What is the target? It is UPF0235 protein CVU56_01390, from an unclassified member of the Deltaproteobacteria; the UPF label marks a protein family whose function is uncharacterised. The sequence below may be one domain of it.

Target sequence: MSAIESLPEGCRIHLHVAPRASRTKVAGLHDGRIKLTVAAPPVEGRANEEIVKFLARALHVGRTSVRVVSGESGKRKVVEVEGVSAADAIALLGVEEG

What is the binder? It is an antibody Fv, a heavy variable domain (VH) paired with a light one (VL). Residues are numbered straight along each chain, not by an antibody scheme.

Starting design, VH then VL: VH: QVQLVQSGAEVKKPGSSVKVSCKASGGIDDNQLYSWVRQAPGQGLEWMGWITLEVETANYAQKFQGRVIITADESSNTAYMELNSLKSEDTAVYYCAKDEIDPDRDDSGGLSIAFDIWGQGTMVTVSS VL: DIVLTQTPLSLPVSLGDQASISCRSSQSPPPKLGRRTVHWYLQKPGQSPKLLIYKTSIRASGVPDRFSGSGSGTDFTLKISRVEAEDLGVYFCSQSERAFLLTFGAGTKLELK

A model of the two together, with the target as the first chain:
């Protein structure tokens, strides 16, 4: 399964989240998921806010286009993004070919 | 009000390399995407590639794959473009540019890259 | 590969004239997301390009309302309702279909007759 899947109006991104990092960044792939370090405590809401902020900036879309749809309280999160194709998300996040 | 300031003009010999810097200053910058565009004398604009500072992974136009290296230093808000194996046809003004248009304000969806902030340009002359 | 074809390549005008510049995108597979949009830049002699119109029809900050953009599909137009001296220079259209596929038209020089 690809870490970034196509949707009719955007893409779905499968994350493995490592909170309490010094900065938010893409750190490669982990078990078919994009590993994302997150500069926020693992408090529900805080990490998800940082993830949404980071992905909106990295994907060059507004924050309302980015939603955490699964795993809101866990390390394995699913994020849906409107208006960005899976191919463009792969290029913008630097995760070449998944 | 973001400003882009580029390094100074350079004169280079064929076969050598050049590295041009582009520093963002003057305001809070939410958009971290830097692009490089060149313009040979009397010619049009040619896109070379771009980088986002958050990811530090560059994307290149096919023509420049293998000869250009675009890098960034997020801590100094500076992007760099290095062009290797220079030829006389690489003589051009090299611009950095940013898309600072707020996608939240427009909310029109979809990826669209428009450069509203441009550096002053760096002339690179390649002559034997 | 997107090719943007601008016409005319040179547009001589008198001040006060209406001017119209065309940008045509090559035939490519329809994008899955979003619409094709075109951006317009003006480059005056000795200056960096400046953004005029983005996403086909939206004027950038500080751009006078005598500039308007329109178009859809593969055909896009920039219009200037009354040309002023500061409008002289070279106009470029650009398009991005994907994050790593950005291109510019060859330019249209707006110049005094």
């Amino acid at each position: 399964m690809s870490a970034i899947e196509s949707l009719p109006e955007g893409c779905r991104i499968h994350l493995h989240v490592a909170p309490r990092a010094s900065r938010t960044k893409v750190a490669g792939l982990h078990d078919g998921r994009i590993k994302l370090t997150v500069a926020a405590p693992p408090v529900e809401g805080r990490a998800n806010e940082e993830i949404v902020k980071f992905l909106a900036r990295a994907l060059h879309v507004g924050r309302t286009s980015v939603r955490v749809v699964s795993g809101e309280s866990g390390k394995r999160k699913v994020v849906e993004v409107e208006g960005v194709s899976a191919a463009d998300a792969i290029a913008l996040l630097g995760v070449e070919e998944g | 009000q973001v400003q882009l300031v580029q390094s100074g003009a350079e004169v280079k010999k064929p076969g050598s390399s050049v590295k041009v810097s582009c520093k963002a200053s003057g305001g809070i910058d939410d958009n971290q995407l830097y692009s490089w565009v060149r313009q040979a004398p009397g010619q049009g604009l040619e896109w070379m590639g771009w980088i986002t500072l958050e990811v530090e992974t560059a994307n290149y136009a096919q023509k420049f794959q293998g000869r250009v290296i675009i890098t960034a230093d997020e801590s100094s808000n500076t992007a760099y473009m290095e062009l290797n194996s220079l030829k006389s046809e690489d003589t051009a003004v090299y611009y950095c540019a940013k898309d600072e248009i707020d996608p939240d304000r427009d909310d029109s969806g979809g990826l669209s890259i428009a450069f509203d902030i441009w550096g002053q340009g760096t002339m690179v002359t390649v002559s034997s | 590969d997107i090719v943007l074809t601008q016409t005319p390549l040179s547009l001589p005008v008198s001040l006060g004239d209406q001017a119209s510049i065309s940008c045509r995108s090559s035939q490519s597979p329809p994008p899955k997301l979003g619409r094709r949009t075109v951006h317009w830049y003006l480059q005056k002699p000795g200056q960096s390009p400046k953004l005029l119109i983005y996403k086909t029809s939206i004027r950038a900050s500080g751009v006078p309302d005598r500039f308007s953009g329109s178009g859809s599909g593969t055909d896009f137009t920039l219009k200037i309702s009354r040309v002023e001296a500061e409008d002289l220079g070279v106009y470029f259209c650009s398009q991005s279909e994907r994050a790593f596929l950005l291109t510019f038209g060859a330019g249209t020089k707006l110049e005094l007759k």

Where does the starting design sit? It covers a surface built from two target helices, around Phe54 to Leu59 and Ala87 to Leu93, and the loops beside them: His60 to Gly62, Gly83 to Ser85, and Pro8 to Gly10. Greasy patches of leucine and alanine lie next to positively charged arginines. VH reaches the helices with Trp50, Glu54 and Val55, and His60 with Asp99. VL covers Asp88 and the Gly10 loop.

How are the effects known? Structures and outcomes alike are computed, not measured: each effect comes from comparing how a structure prediction model scores the interfaces. Every round starts from the best design so far, and whether any of these designs really binds is unknown.

Briefly: VH Asp99Gln + VH Pro103Asp, and binding?

Prediction: Impairs it. Both positions are in CDR-H3. In the best design so far, Asp99 hydrogen-bonds to target His60 and lies against it, while Pro103 only grazes Val61 and Gly62. The variant gives no reliable complex, so its new contacts can't be read. Losing the negative charge beside His60 may contribute, but the two swaps aren't separated. Neither is kept.

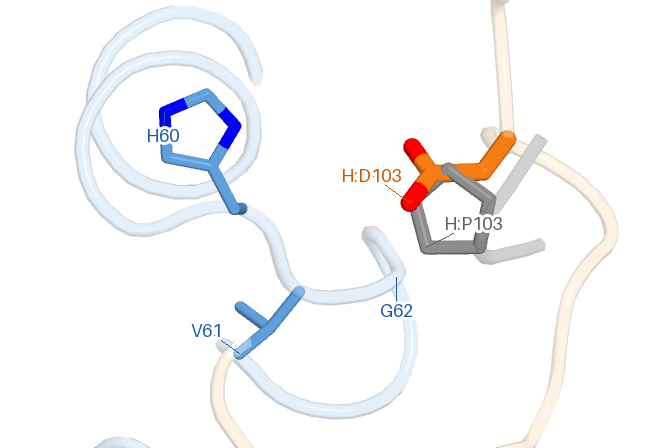
Close-up of VH Pro103Asp near target His60, Val61 and Gly62, with the old side chain gray, the new one orange and the target's residues blue. Here and below, any dashes link polar atoms that lie close in one sampled model; only those that persist from model to model count as bonds in the text.

Is binding gained or reduced with VH Asp99Ser + VH Asp104Glu + VL Arg98Trp?

Prediction: Reduced. Asp99 again gives up its place at His60, this time to a short, uncharged serine. Asp104, also in CDR-H3, makes only passing contact with target Arg63, and Arg98 in CDR-L3 rests on Asp88. Trp98 would bring bulk where a positive charge faced a negative one, a plausible cost. No dependable pose emerges, though, and the blame can't be divided among the three. The starting design remains the best so far.

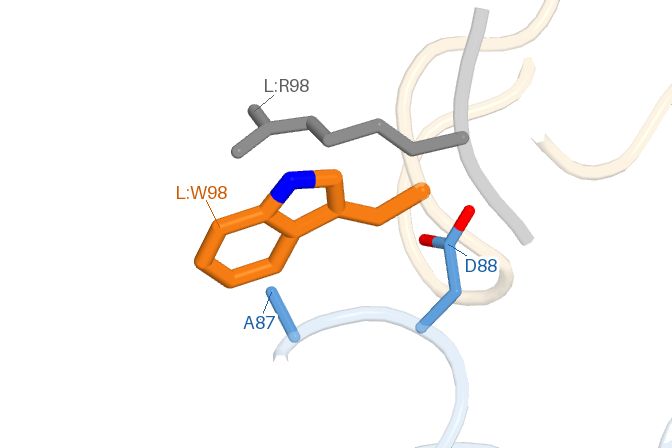
Close-up of VL Arg98Trp near target Ala87 and Asp88.

Is the VH Gln32Glu + VH Asn59Leu variant a stronger or weaker binder than the best design so far?

Prediction: Weaker. Gln32, in CDR-H1, has no lasting contact with the target to begin with. Asn59, in CDR-H2, uses its side chain to hydrogen-bond to the backbone of Ala91. Leucine can't make that bond, which is a likely part of the loss, although Glu32 arrives in the same round and the variant's placement is too uncertain to check. Both swaps are dropped.

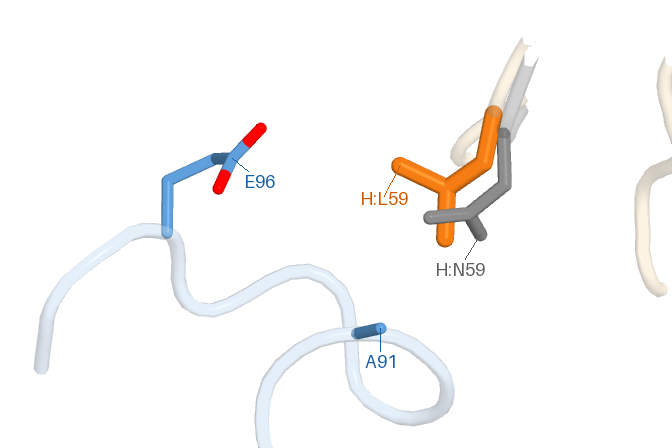
Close-up of VH Asn59Leu near target Ala91 and Glu96, with the variant laid onto the earlier design's pose.

What happens to binding of the target when the binder carries VH Pro103Glu?

Prediction: Binding probably deteriorates. This swap stands alone, so the result belongs to it. Proline lightly touches Val61 and Gly62 from CDR-H3. Glutamate is longer, flexible and charged, and a nonpolar valine and a glycine offer its charge little, which may be why it fares badly. The complex itself isn't predicted with confidence. Pro103 stays.

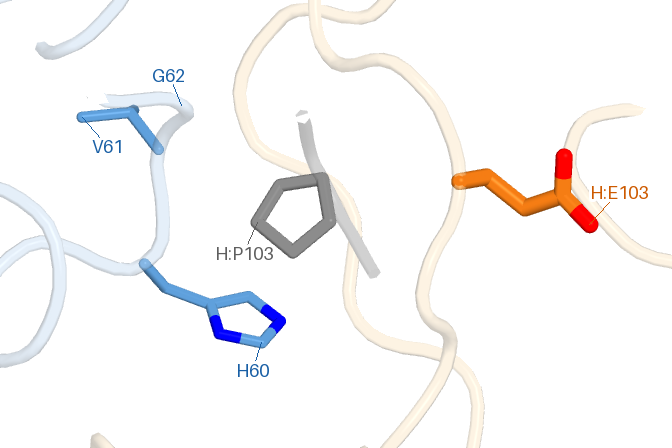
Close-up of VH Pro103Glu near target His60, Val61 and Gly62, with the variant laid onto the earlier design's pose.

Does the VH Asp29Glu + VH Asp104Asn variant still hold onto the target as well as before?

Prediction: Yes, just as well. Asp29, in CDR-H1, skims target Arg57, and its longer replacement loses even that. Asn104 does more than the aspartate it replaces: it lies against Gly62, and its side chain hydrogen-bonds to the backbone of Arg63. That gain may be offset by the lost charge near Arg63. With no improvement, the design is left as it was.

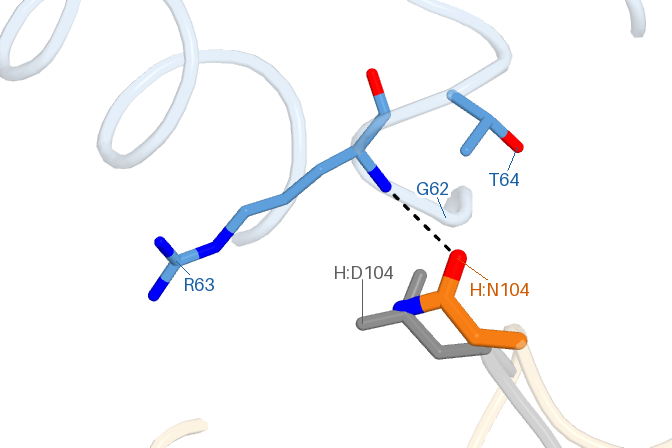
Close-up of VH Asp104Asn near target Gly62, Arg63 and Thr64.

Briefly: VH Asp104Phe + VL Arg98Glu, and binding?

Prediction: No effect. Phe104 turns from Arg63 to a glancing touch on Gly83, so its large ring finds little to cover. In VL, Arg98 leaves Asp88, and Glu98 hydrogen-bonds to Ser85 instead. Around them, VH Trp50 gains Ala91 and VL Leu33 gains Gly83, while VL Phe100 loses Ala91. Contacts won and lost seem roughly to cancel. Neither swap is carried forward.

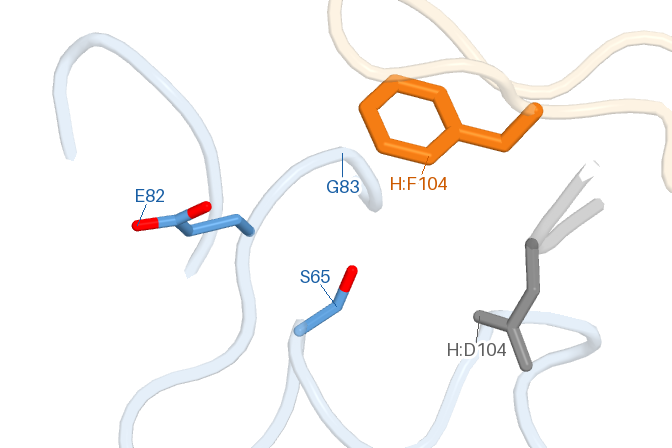
Close-up of VH Asp104Phe near target Ser65, Glu82 and Gly83, with the old binder laid onto the new pose.

Is binding gained or reduced with VH Pro103Val + VH Gly110His?

Prediction: Reduced. Both residues sit in CDR-H3, Pro103 brushing Val61 and Gly62, and Gly110 brushing Gly83. Valine keeps position 103 nonpolar, so the bulky histidine in place of glycine is a reasonable suspect, but the pair is never split. The variant's contacts can't be trusted enough to settle it. The best design so far is unchanged.

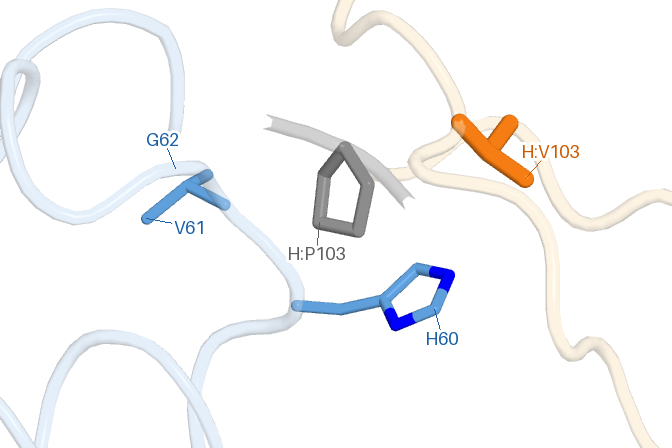
Close-up of VH Pro103Val near target His60, Val61 and Gly62, with the variant laid onto the earlier design's pose.

Is the VH Val55Ile variant a stronger or weaker binder than the best design so far?

Prediction: Neither, about on par with it. Val55, at the tip of CDR-H2, rests against target Leu93, and so does Ile55. The two side chains are both greasy and differ by a single carbon, which fits the level result. Since nothing is gained, valine stays.

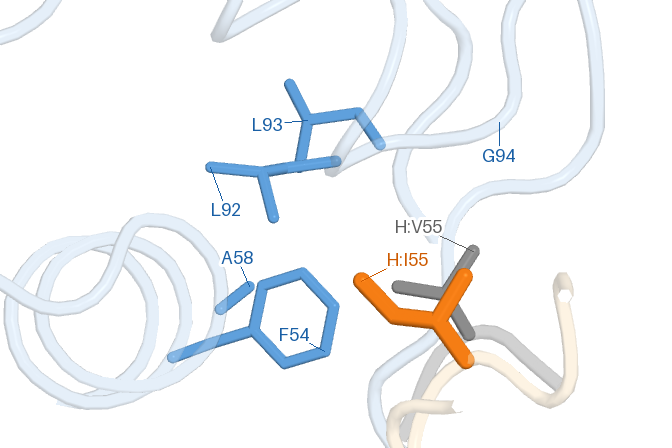
Close-up of VH Val55Ile near target Phe54, Ala58, Leu92, Leu93 and Gly94.

What happens to binding of the target when the binder carries VH Trp50Val + VH Pro103Leu?

Prediction: Binding probably stays level. Trp50, in CDR-H2, covers Leu92; the smaller Val50 has no steady hold on the target. Leu103, by contrast, settles against His60 and Val61, where proline only brushed past. One nonpolar contact may be making up for another, but the round doesn't test either swap alone. Neither is adopted.

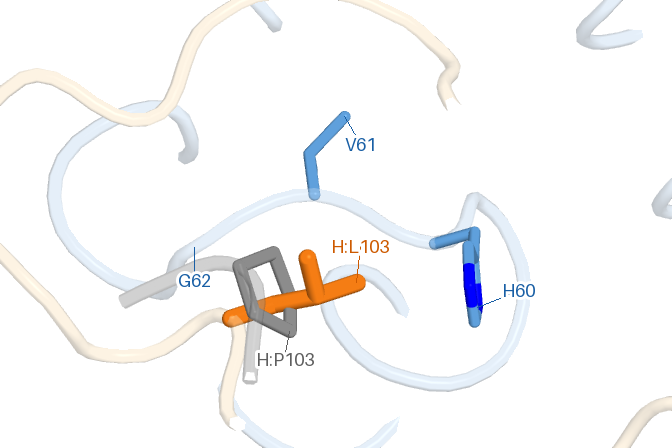
Close-up of VH Pro103Leu near target His60, Val61 and Gly62.

Does the VH Gly110Ser variant still hold onto the target as well as before?

Prediction: Yes, just as well. Serine at this CDR-H3 position grazes Gly83 exactly as glycine does, and VH Val55 picks up a contact with Gly94. Serine is small and uncharged, so it probably fits without disturbing the loop. The glycine is retained all the same, as level is not better.

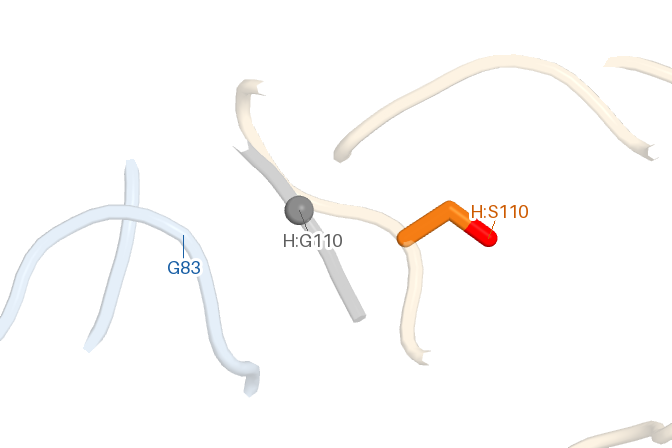
Close-up of VH Gly110Ser near target Gly83.

Briefly: VH Asp99His + VH Asp104Tyr, and binding?

Prediction: Impairs it. Asp99 holds His60 through a hydrogen bond and close contact, and Asp104 skirts Arg63. The round removes two negative charges from a stretch of CDR-H3 that faces a histidine and an arginine, a plausible reason for the loss. Which swap matters more is unknown, and the variant has no pose firm enough to show it. Both aspartates remain.

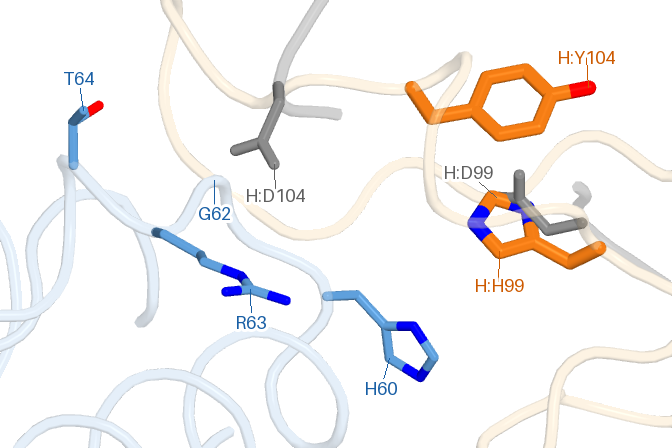
Close-up of VH Asp99His and VH Asp104Tyr near target His60, Gly62, Arg63 and Thr64.

Is binding gained or reduced with VH Asn31Ser + VH Pro103Ser + VL Ala99Asn?

Prediction: Reduced. Asn31, in CDR-H1, just reaches His60, and Pro103 touches Val61 and Gly62. Ala99, in CDR-L3, is more deeply involved: its backbone hydrogen-bonds to Asp88 while its small side chain lies against Asp88 and Leu92. Asparagine is bulkier and polar beside that leucine, which may hurt, but three swaps at once and an unreliable complex leave the cause open. None is kept.

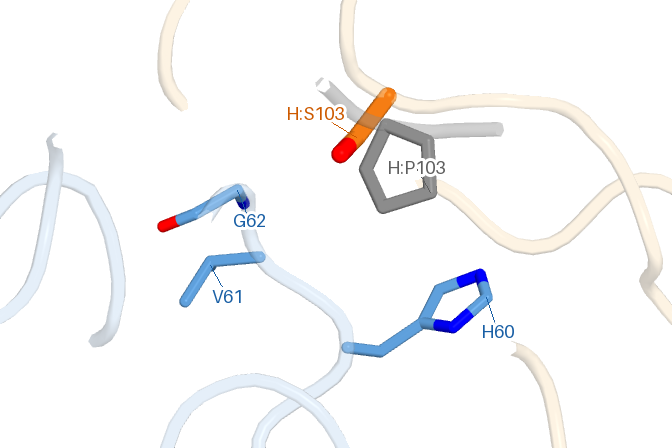
Close-up of VH Pro103Ser near target His60, Val61 and Gly62, with the variant laid onto the earlier design's pose.

Is the VH Asp99Thr + VH Asp107Ser + VH Gly110Leu variant a stronger or weaker binder than the best design so far?

Prediction: Weaker. All three swaps fall in CDR-H3. Asp99 is the one with a firm role, at His60; Asp107 has no lasting contact, and Gly110 only grazes Gly83. Threonine can't supply the aspartate's charge, and that may be part of the cost, yet leucine's added bulk could matter too. No trustworthy pose helps to choose between them. The starting design still stands.

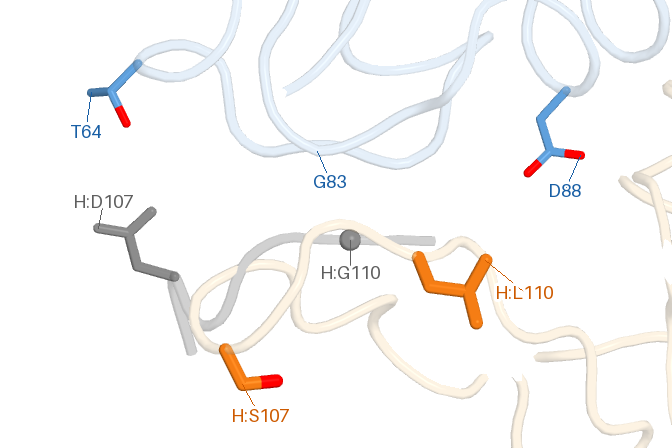
Close-up of VH Gly110Leu and VH Asp107Ser near target Thr64, Gly83 and Asp88.

What happens to binding of the target when the binder carries VH Gly110Asp?

Prediction: Binding probably deteriorates. Here the swap is alone, so the loss is its own. Glycine brushes Gly83; how aspartate would sit is not predicted with confidence. Aspartate is only a little larger than serine, which is tolerated here, so its negative charge is the likelier problem. Gly110 is kept.

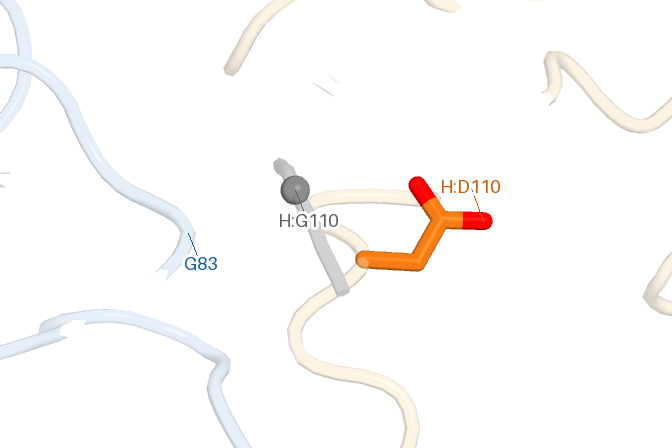
Close-up of VH Gly110Asp near target Gly83.

Does the VH Asn31Tyr + VL Phe100Leu variant still hold onto the target as well as before?

Prediction: Yes, and even better. In CDR-H1, Asn31 barely met His60, whereas Tyr31 lies against Ala58 on the helix. In CDR-L3, Phe100 rested on Ala91, and Leu100 now covers Asp88 and Leu92. VH Val55 also gains Gly94, and VL Leu33 gains Gly83. More nonpolar surface on this greasy patch may explain the gain, though the two swaps share the credit. Both are carried forward.

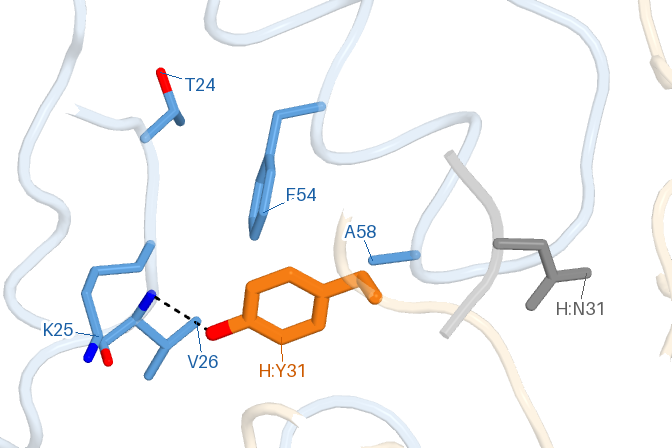
Close-up of VH Asn31Tyr near target Thr24, Lys25, Val26, Phe54 and Ala58, with the old binder laid onto the new pose.

Briefly: VH Thr52Asn + VH Ser112Thr + VL Leu33Phe, and binding?

Prediction: Improves it, and by a large margin. In CDR-H2, Thr52 only skimmed Leu92; the side chain of Asn52 hydrogen-bonds to the backbone of Ala58 and Leu92. In CDR-L1, Phe33 keeps leucine's contacts with Glu9, Gly10, Gly83, Val84 and Ser85 and adds Pro8. Thr112, in CDR-H3, still just grazes His60. The whole binder shifts, and VH Glu54 trades its salt bridge with Arg23 for one with Arg57, also touching Ala58. Val55 loses Gly94 and Leu111 loses Asp88. New polar bonds and a larger aromatic side chain plausibly help, but no swap is tested alone. All three join the best design so far.

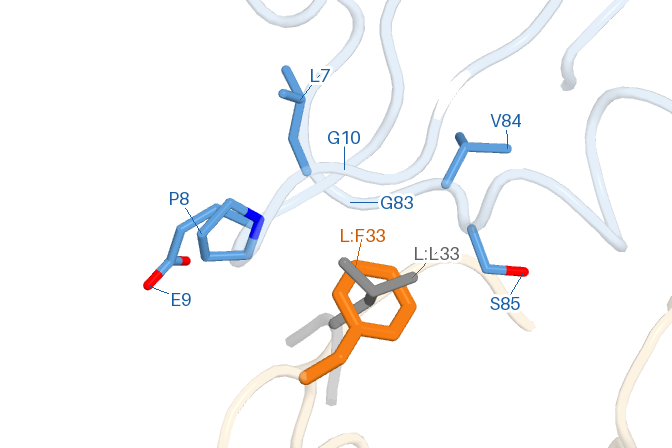
Close-up of VL Leu33Phe near target Leu7, Pro8, Glu9, Gly10, Gly83, Val84 and Ser85.

Is binding gained or reduced with VH Ile101Tyr?

Prediction: Gained. Ile101, in CDR-H3, had no steady contact with the target. Tyr101 lies against Ala56, Arg57, His60 and Val61, and its side chain hydrogen-bonds to the backbone of Val61. Nearby, VH Leu33 now meets His60, Asp107 meets Val61, and the backbone of Pro103 bonds to that of Arg63. In exchange, Tyr31 loses His60 and Pro103 loses Val61. Tyrosine probably suits this spot because it offers both an aromatic face and a polar group. This single swap earns its own credit and is kept.

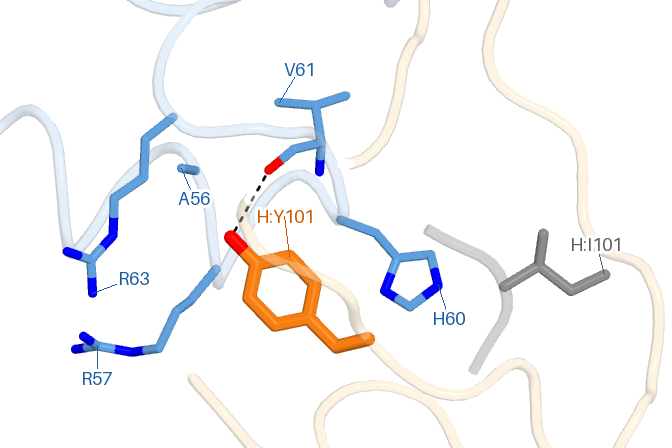
Close-up of VH Ile101Tyr near target Ala56, Arg57, His60, Val61 and Arg63, with the old binder laid onto the new pose.

Which design comes out best overall? It is the one that now carries VH Asn31Tyr, Thr52Asn, Ile101Tyr and Ser112Thr with VL Leu33Phe and Phe100Leu. It is predicted to bind far better than the starting design, and its modelled interface is confident.

Final design, VH then VL: VH: QVQLVQSGAEVKKPGSSVKVSCKASGGIDDYQLYSWVRQAPGQGLEWMGWINLEVETANYAQKFQGRVIITADESSNTAYMELNSLKSEDTAVYYCAKDEYDPDRDDSGGLTIAFDIWGQGTMVTVSS VL: DIVLTQTPLSLPVSLGDQASISCRSSQSPPPKFGRRTVHWYLQKPGQSPKLLIYKTSIRASGVPDRFSGSGSGTDFTLKISRVEAEDLGVYFCSQSERALLLTFGAGTKLELK

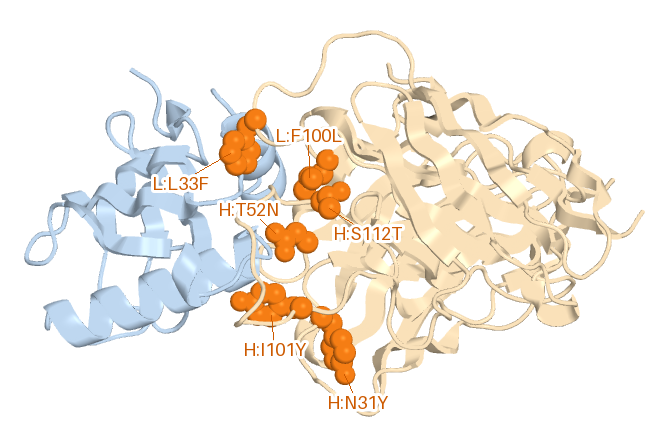
The whole final complex, with the target pale blue, the binder pale orange, and the side chains that differ from the start as orange spheres.

What does this target want from a binder? The predictions favor a CDR-H3 that grips the His60 to Arg63 stretch. An aromatic residue with a polar group suits VH 101, the clearest single gain. Aspartate looks best at VH 99, beside His60: each replacement tried there fares worse, though always with other swaps. Position 104 is more forgiving, since asparagine and phenylalanine each appear in a level pair.

What suits the helices? In CDR-H2, the predictions favor asparagine at 52 for its backbone bonds, an acid at 54 to pair with an arginine, and a greasy residue at 55, where valine and isoleucine do equally well. In VL, a large nonpolar side chain at 33 covers the Gly10 and Gly83 loops, and leucine at 100 covers Leu92. The gains at VH 52, VL 33 and VL 100 came in combinations, so their individual shares are uncertain.

What is best avoided? Acids at VH 103 and 110: glutamate at the first and aspartate at the second each weaken predicted binding alone, so nearby arginines don't make every negative charge welcome. At 110, glycine or serine is the safer choice, as histidine and leucine appear only in weaker combinations. Replacing VH Asn59 or VL Ala99 also looks risky, but neither was tested by itself.